The target is an SH3 domain-containing protein from Chryseobacterium.

Target sequence: MKYIYPKESNTNFIIQDSDGFTNLRKEKNSSSQILQKINTGEQVEVLDQNGDWWLVVSKEGKKGYVHKSRIKSE

Starting nanobody binder, numbered sequentially along the chain: QVQLVESGGGVVQPGRSLRLSCAASGSLSGIDLIGWYRQAPGKQRELVASIYIGNDSRNYADSVKGRFTISRDNSKNTMYLQMNSLKPEDTAVYYCYALYLEDISDGQVKIYRYWGQGTQVTVSS

Modelled complex:
């Protein structure tokens, strides 16, 4: 067998924010353009964990930055 | 389409080292992230180490920081995990992982995930 087909959302990272959601942003700061909102409990694909703003991809396929304090590893 | 094949697993004593290799049988051109996951019996699969290709940023699970080193050799289409100071807690099946992001439009991407078959690492005295 050449492939083991993993689950579609095989990631250990979920959004956790007391507001019920966090903003996915275009740049590594809290004043940059909001690309979308990501609800608490949604999984994200984490690409880069360098610094305080992590580069992620949402389930909708949007790539952007989320502050690491809103991301939990499960 | 990319196929990944791991090698280098085995049984070793605590404190010893192993080097895992992951050979890609397709082009890694355009791959956005490469890495290693591991899964011990009865546990969830966990990220061990990764490289974000765009800026060569390396990320490690806290449990392996300072002991494991991820690297790659673009000329051989291969990535490696150097595992030093192995502990019984490192016992798991280790999976090579690659992620390709296809640009669709206007900041939208489609995620393609590629997994190897896994290689067993057992750390036992």
């Amino acid at each position: 067998m050449k492939y083991i087909y993993p689950k579609e959302s095989n990631t250990n990272f979920i959004i956790q924010d007391s507001d019920g959601f966090t903003n996915l942003r275009k740049e590594k700061n809290s004043s940059s353009q909001i690309l979308q909102k990501i609800n608490t409990g949604e999984q994200v694909e984490v690409l880069d964990q360098n610094g305080d703003w992590w580069l992620v991809v949402s389930k909708e396929g949007k790539k952007g930055y989320v502050h690491k304090s809103r991301i939990k590893s499960e | 389409q990319v196929q990944l094949v791991e090698s280098g697993g085995g049984v070793v004593q605590p404190g010893r080292s192993l080097r895992l290799s992951c050979a890609a049988s397709g082009s890694l051109s355009g791959i956005d992230l490469i890495g290693w996951y591991r899964q011990a019996p009865g546990k969830q699969r966990e990220l061990v180490a990764s490289i974000y290709i765009g800026n060569d940023s390396r990320n490690y699970a806290d449990s392996v920081k300072g002991r494991f080193t991820i690297s790659r050799d673009n000329s051989k289409n291969t990535m490696y995990l150097q595992m030093n100071s192995l502990k019984p807690e490192d016992t798991a099946v280790y999976y090579c992982y690659a992620l390709y992001l296809e640009d669709i439009s206007d900041g939208q991407v489609k995620i393609y995930r590629y997994w190897g078959q896994g290689t067993q690492v057992t750390v036992s005295s």

All structures and binding effects described here are computed predictions, not measurements.

Is binding impaired by the binder edits Leu33Glu and Tyr52Met? Yes, severely, according to the prediction. In the starting design, Leu33 in CDR1 rests against target Leu47, while Tyr52 in CDR2 covers target Leu47, Asp48 and Leu55. The variant has no reliable docked position. Losing the aromatic ring or adding charge beside this greasy patch could be responsible.

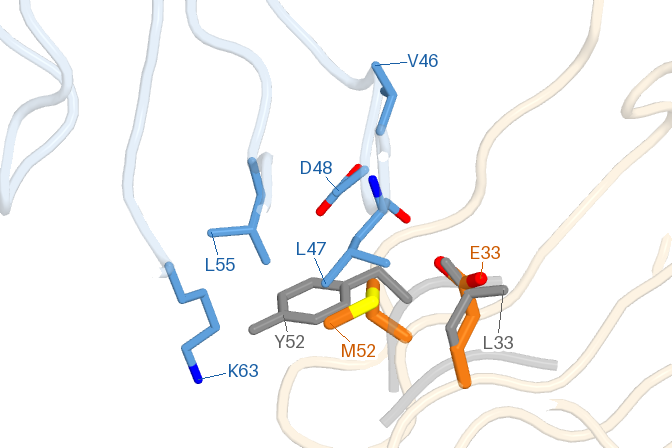
Leu33Glu and Tyr52Met near target Leu47, Asp48 and Leu55, with old side chains gray, new ones orange and target residues blue. Only one of the repeated predictions is pictured each time, with dashes for its possible hydrogen bonds; a bond that most other predictions lack is treated as absent in the text.

How do Asp103Tyr and Asp106Glu, both in CDR3, change binding? They are predicted to boost it. Neither aspartate holds a steady contact, but Tyr103 hydrogen-bonds to target Lys63, and binder Gly107 now pairs with that lysine's backbone. Glu106 stays free, and binder Leu101 loosens from target Leu47 and Val57. The tyrosine's reach plausibly helps, and both edits enter the running best.

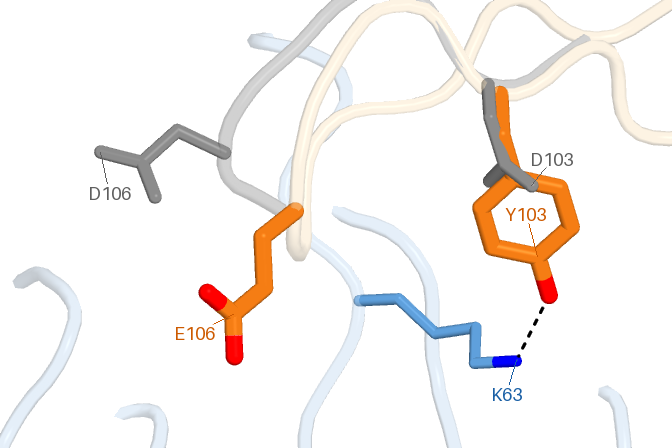
Asp103Tyr and Asp106Glu with target Lys63.

Should Leu101Phe with Tyr103Asp be considered a gain-of-binding variant? No, it suffers a large predicted loss. Binder Leu101 only grazes target Leu47, Val57 and Lys63, and Tyr103 bonds to Lys63. After the edits, no dependable pose emerges. The starting design docks with Asp103, so crowding by the phenylalanine may add to the loss of the tyrosine.

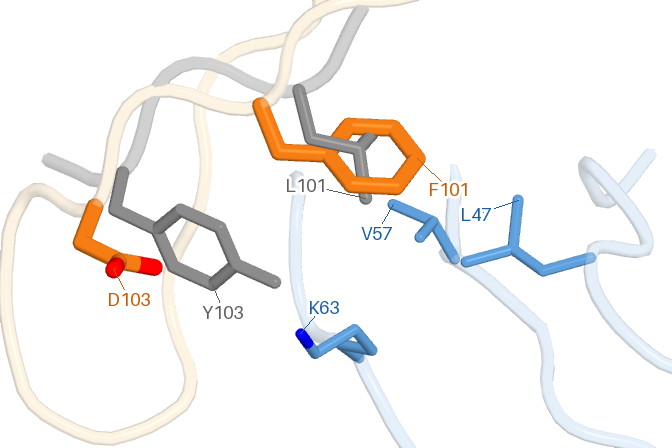
Leu101Phe and Tyr103Asp near target Leu47, Val57 and Lys63.

What's the likely effect of Gly107Thr, Ile111Leu and Arg113Lys in CDR3? Likely a gain in binding. Thr107 keeps the backbone bond to target Lys63 and adds a side chain against target Leu35. Leu111 stays on target Val57 but leaves Glu45, while Lys113 preserves the salt bridge to Glu45. Binder Glu106 also finds a salt bridge with target Lys26. The loop may be better seated, and all three edits carry forward.

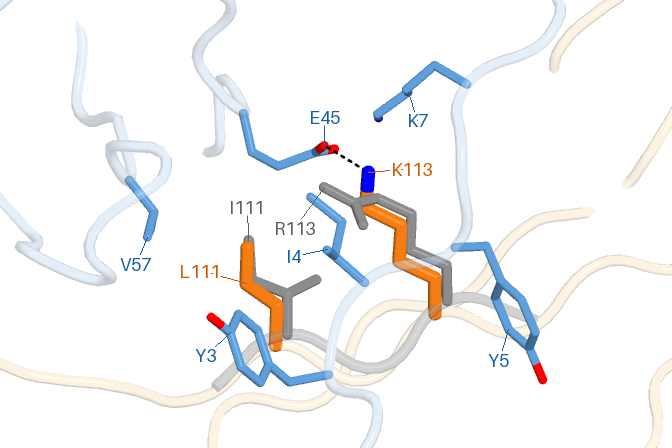
Ile111Leu and Arg113Lys near target Glu45 and Val57.

Is binding impaired by Ser57Pro and Leu99Arg? Yes, it is expected to weaken. In CDR2, proline cannot supply the serine's hydrogen bond to target Asp48. In CDR3, Arg99 trades packing on target Glu45 and Leu47 for a salt bridge to Glu45 and a bond to the Val46 backbone. The binder shifts, losing contacts that include its framework Leu47 against target Phe13. The new polar bonds apparently do not compensate.

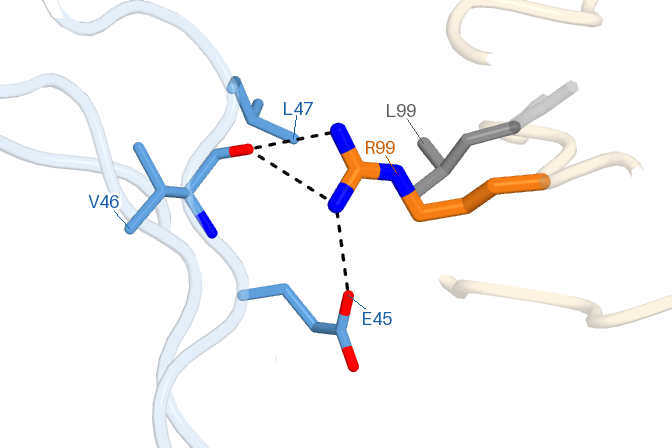
Leu99Arg beside target Glu45, Val46 and Leu47.

How do Glu106Asp and Tyr112Trp change binding? They leave predicted binding about as it is. The shorter Asp106 still reaches target Lys26, and neither ring at binder position 112 engages the target steadily. The running best is unchanged.

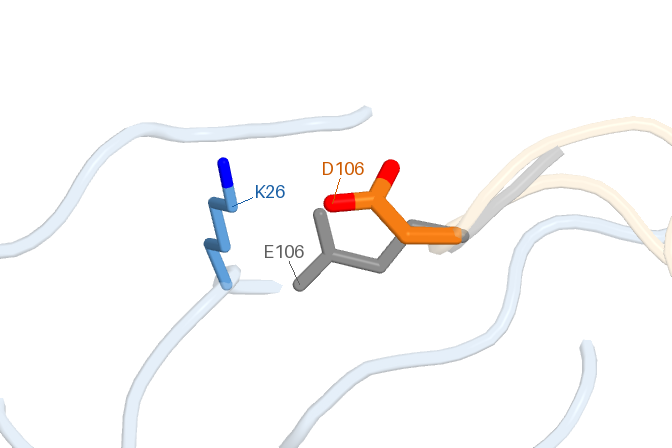
Glu106Asp with target Lys26.

Should Tyr97Asp with Lys113Glu be considered a gain-of-binding variant? No, modelled binding falls sharply. Binder Tyr97 hydrogen-bonds to target Glu45, and Lys113 pairs with its charge. Neither replacement keeps a steady contact, the pose moves, and contacts with target Phe13 and Lys26 disappear. Two acids facing a glutamate probably repel it.

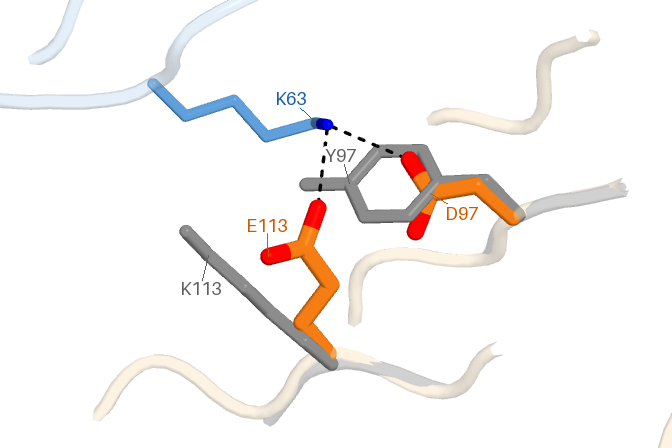
Tyr97Asp and Lys113Glu, with the old binder laid onto the new pose and target Lys63 drawn.

What's the likely effect of Asn59Leu and Gln108Trp? Likely a large loss in binding. In CDR2, Leu59 still touches target Gln49 but lacks the asparagine's bond to its backbone. In CDR3, Gln108 bonds to target Lys62 and the Glu60 backbone, whereas tryptophan merely leans on Gly61. Hydrophobic bulk seems a poor substitute for these polar contacts, though either edit could dominate.

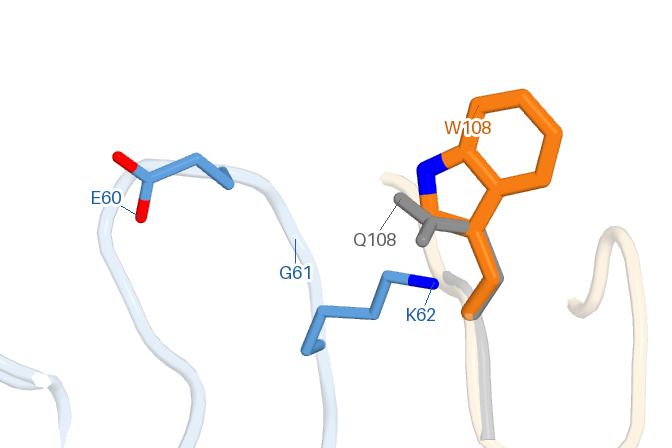
Gln108Trp beside target Glu60, Gly61 and Lys62.

Is binding impaired by Ser57Asn and Glu106Ile? No, the prediction is that it's preserved. Asn57 retains the hydrogen bond to target Asp48 and also touches Asn50. Ile106 gives up the salt bridge to target Lys26 and only brushes Lys63. That bridge looks dispensable, unless other gains mask its loss. Neither edit is kept.

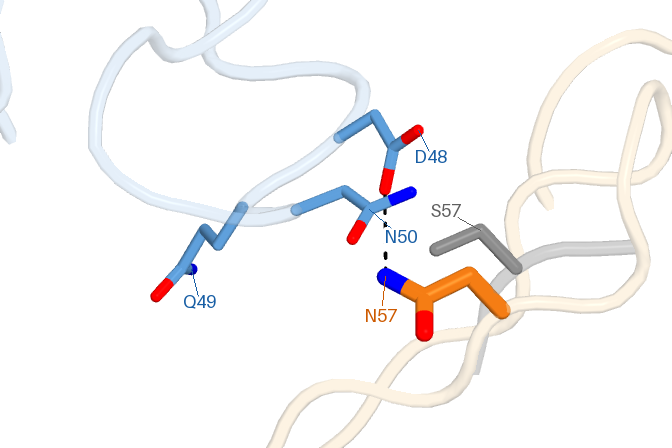
Ser57Asn near target Asp48, Gln49 and Asn50.

How do Tyr103Phe, Lys110Met and Tyr112Gly change binding? They erode it in the model. Phe103 still lies against target Lys63 but has no hydroxyl to bond with it. Binder positions 110 and 112 make no steady contact before or after. The missing hydroxyl is a plausible cause, although glycine could also make CDR3 floppier.

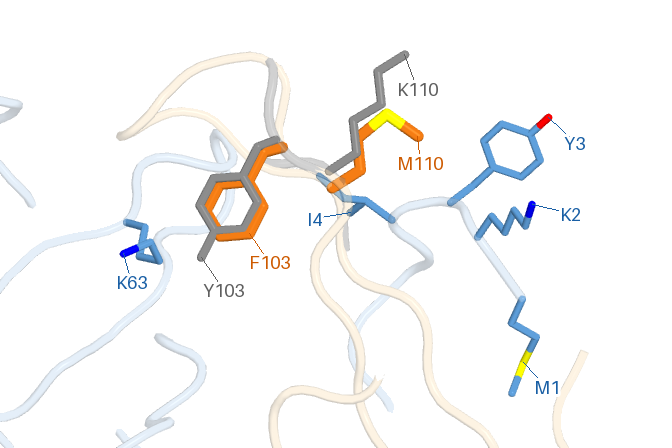
Tyr103Phe and Lys110Met, with target Lys63 and Met1 through Ile4.

Should Tyr103Gln with Glu106Asp be considered a gain-of-binding variant? No, it is predicted to bind far more weakly. Gln103 loses both packing and bonding to target Lys63, and Asp106 no longer holds target Lys26. Binder Thr107 also leaves target Leu35, and Gln108 loses its bond to target Lys62. Since Asp106 was tolerated earlier, suspicion falls on removing the tyrosine, which may brace the loop.

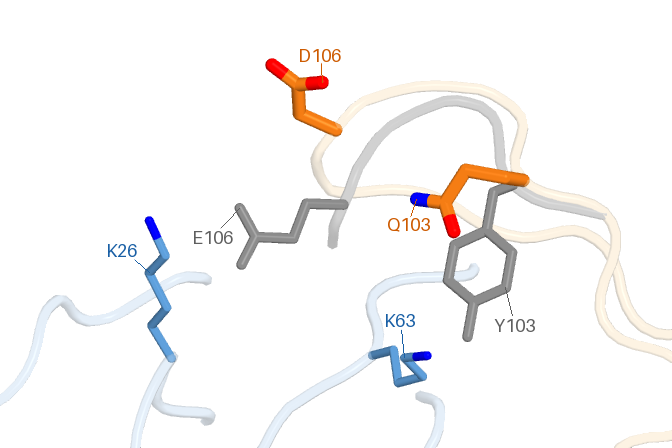
Tyr103Gln and Glu106Asp with target Lys26 and Lys63.

What's the likely effect of Leu33Asn and Lys110Leu? Likely no real change in binding. Asn33 stays against target Leu47 and adds a bond to its backbone. Leu110 skims target Lys2, which binder Tyr112 now touches, while binder Tyr97 loses its bond to target Glu45. These small changes may cancel, and the running best stands.

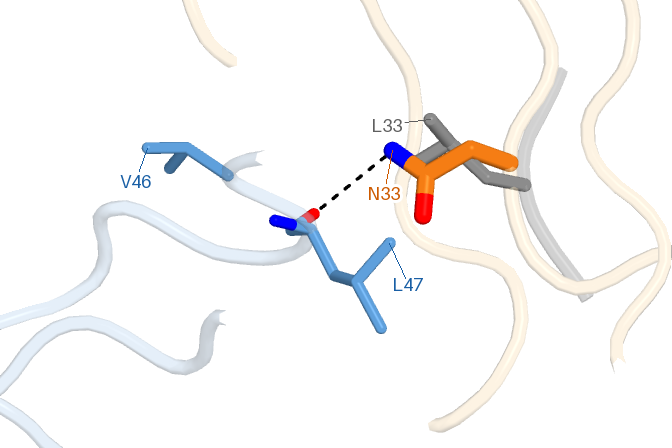
Leu33Asn beside target Val46 and Leu47.

Is binding impaired by Asn59Asp and Tyr103Asp? Yes, the computed loss is large. Asp59 keeps the asparagine's contacts with target Gln49 but brings a negative charge close to target Asp48. Asp103 loses the tyrosine's hold on target Lys63, despite its complementary charge. Repulsion and the missing ring may both contribute.

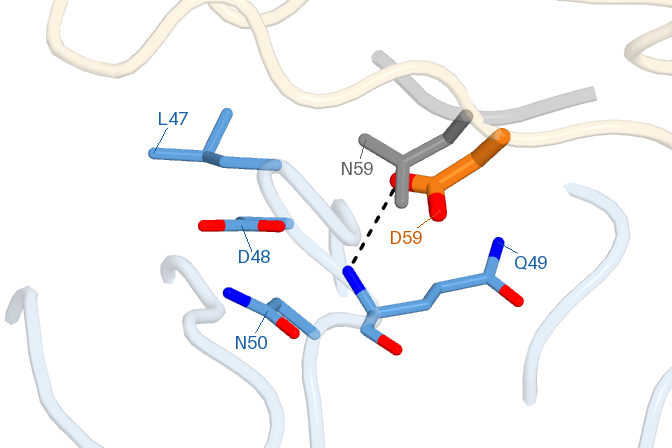
Asn59Asp near target Asp48 and Gln49.

How do Leu99Ile and Lys113Arg change binding? They are expected to boost it. Ile99 touches target Glu45 and Leu47 just as leucine does, perhaps with a snugger shape. Arg113, the starting residue restored, keeps the salt bridge to Glu45 and also reaches target Asn10. This variant becomes the running best.

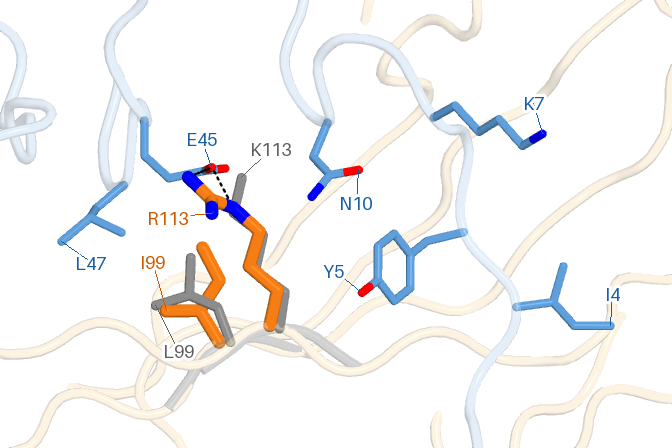
Leu99Ile and Lys113Arg near target Asn10, Glu45 and Leu47.

Should Gly54Pro with Asn55Ile and Gln108Asp be considered a gain-of-binding variant? No, it is predicted to be neutral. In CDR2, position 54 stays clear of the target, and Ile55 forfeits a hydrogen bond to target Asp48. Asp108 exchanges hydrogen bonds with target Glu60, Gly61 and Lys62 for a salt bridge to Lys62, while binder Glu106 releases target Lys26. The new charge pair may offset the losses. These edits are not carried forward.

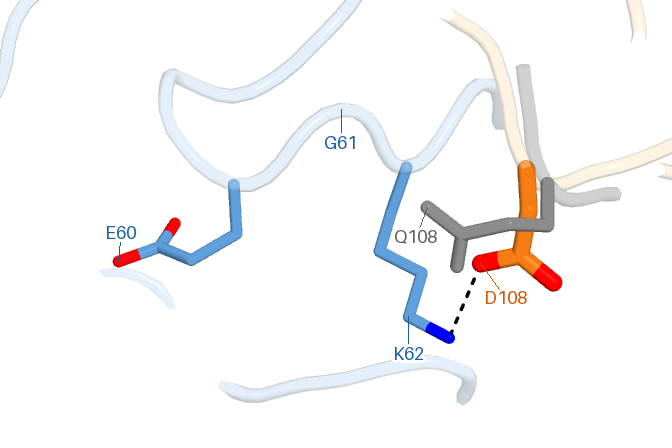
Gln108Asp beside target Glu60, Gly61 and Lys62.

What's the likely effect of Ile99Leu and Leu101Pro? Likely a steep drop in binding. Leu99 keeps target Glu45 but loses Leu47, and Pro101 gives up the leucine's light contacts. Further along CDR3, Thr107 and Val109 lose packing on target Lys26 and Lys63, respectively. Leu99 served in earlier running bests, so distortion of the loop by proline is the stronger suspect.

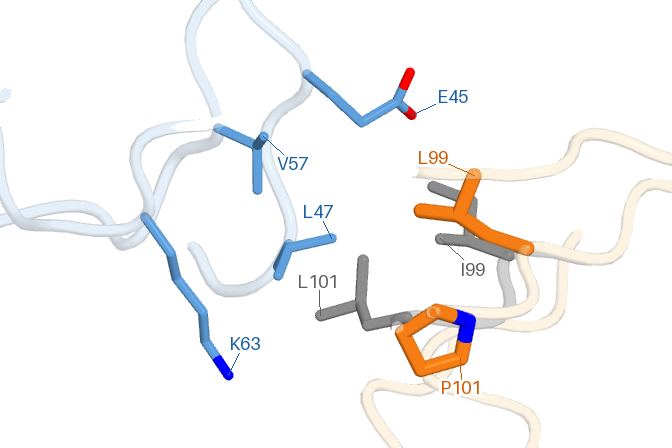
Ile99Leu and Leu101Pro near target Glu45, Leu47, Val57 and Lys63.

Is binding impaired by Leu33Ala and Arg113Lys? No, it's essentially preserved in the model. Ala33 no longer reaches target Leu47, and Lys113 loses target Asn10 but maintains the salt bridge to Glu45. Neither lost contact appears essential, and the running best stays.

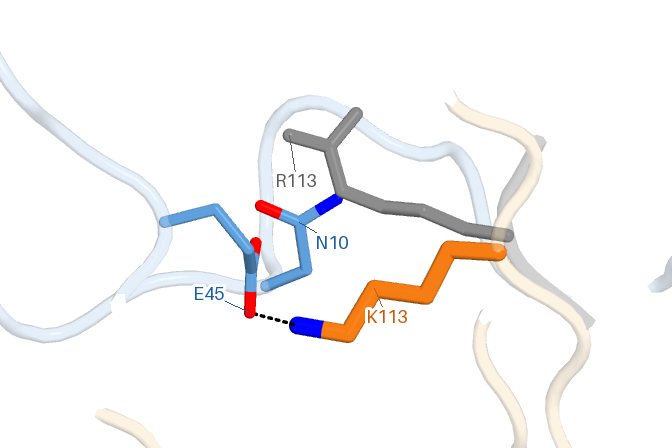
Arg113Lys with target Asn10 and Glu45.

The best design overall is the variant that introduces Leu99Ile and restores Arg113. It has a confidently modelled interface and is predicted to bind far better than the start. Its net edits, all in CDR3, are Leu99Ile, Asp103Tyr, Asp106Glu, Gly107Thr and Ile111Leu.

Final sequence: QVQLVESGGGVVQPGRSLRLSCAASGSLSGIDLIGWYRQAPGKQRELVASIYIGNDSRNYADSVKGRFTISRDNSKNTMYLQMNSLKPEDTAVYYCYAIYLEYISETQVKLYRYWGQGTQVTVSS

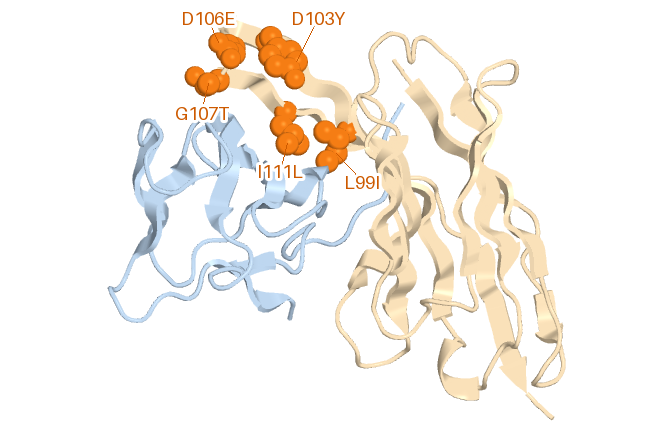
The final complex, with the target pale blue, the binder pale orange and side chains that differ from the start as orange spheres.

For this target, the predictions favor hydrophobic cover over its Leu47, Leu55 and Val57, supplied by binder Tyr52, Ile99, Val109 and Leu111. They favor tyrosine at binder position 103, offering target Lys63 both a ring and a hydroxyl, and backbone pairing from binder Thr107 and Val109 to target Lys63 and Gly61. Target Glu45 suits arginine or lysine at binder position 113, with Tyr97 nearby. Target Asp48 and Gln49 suit neutral hydrogen-bonding side chains at binder positions 57 and 59, and target Lys62 accepts glutamine or aspartate at 108. Binder positions 33 and 106 allow more freedom.

The predictions disfavor acids facing target Glu45 or Asp48, replacing binder Tyr103, arginine at 99, proline at 57 or 101, and large aromatic rings at 101 or 108. Because every variant combines edits, each of these preferences remains an inference.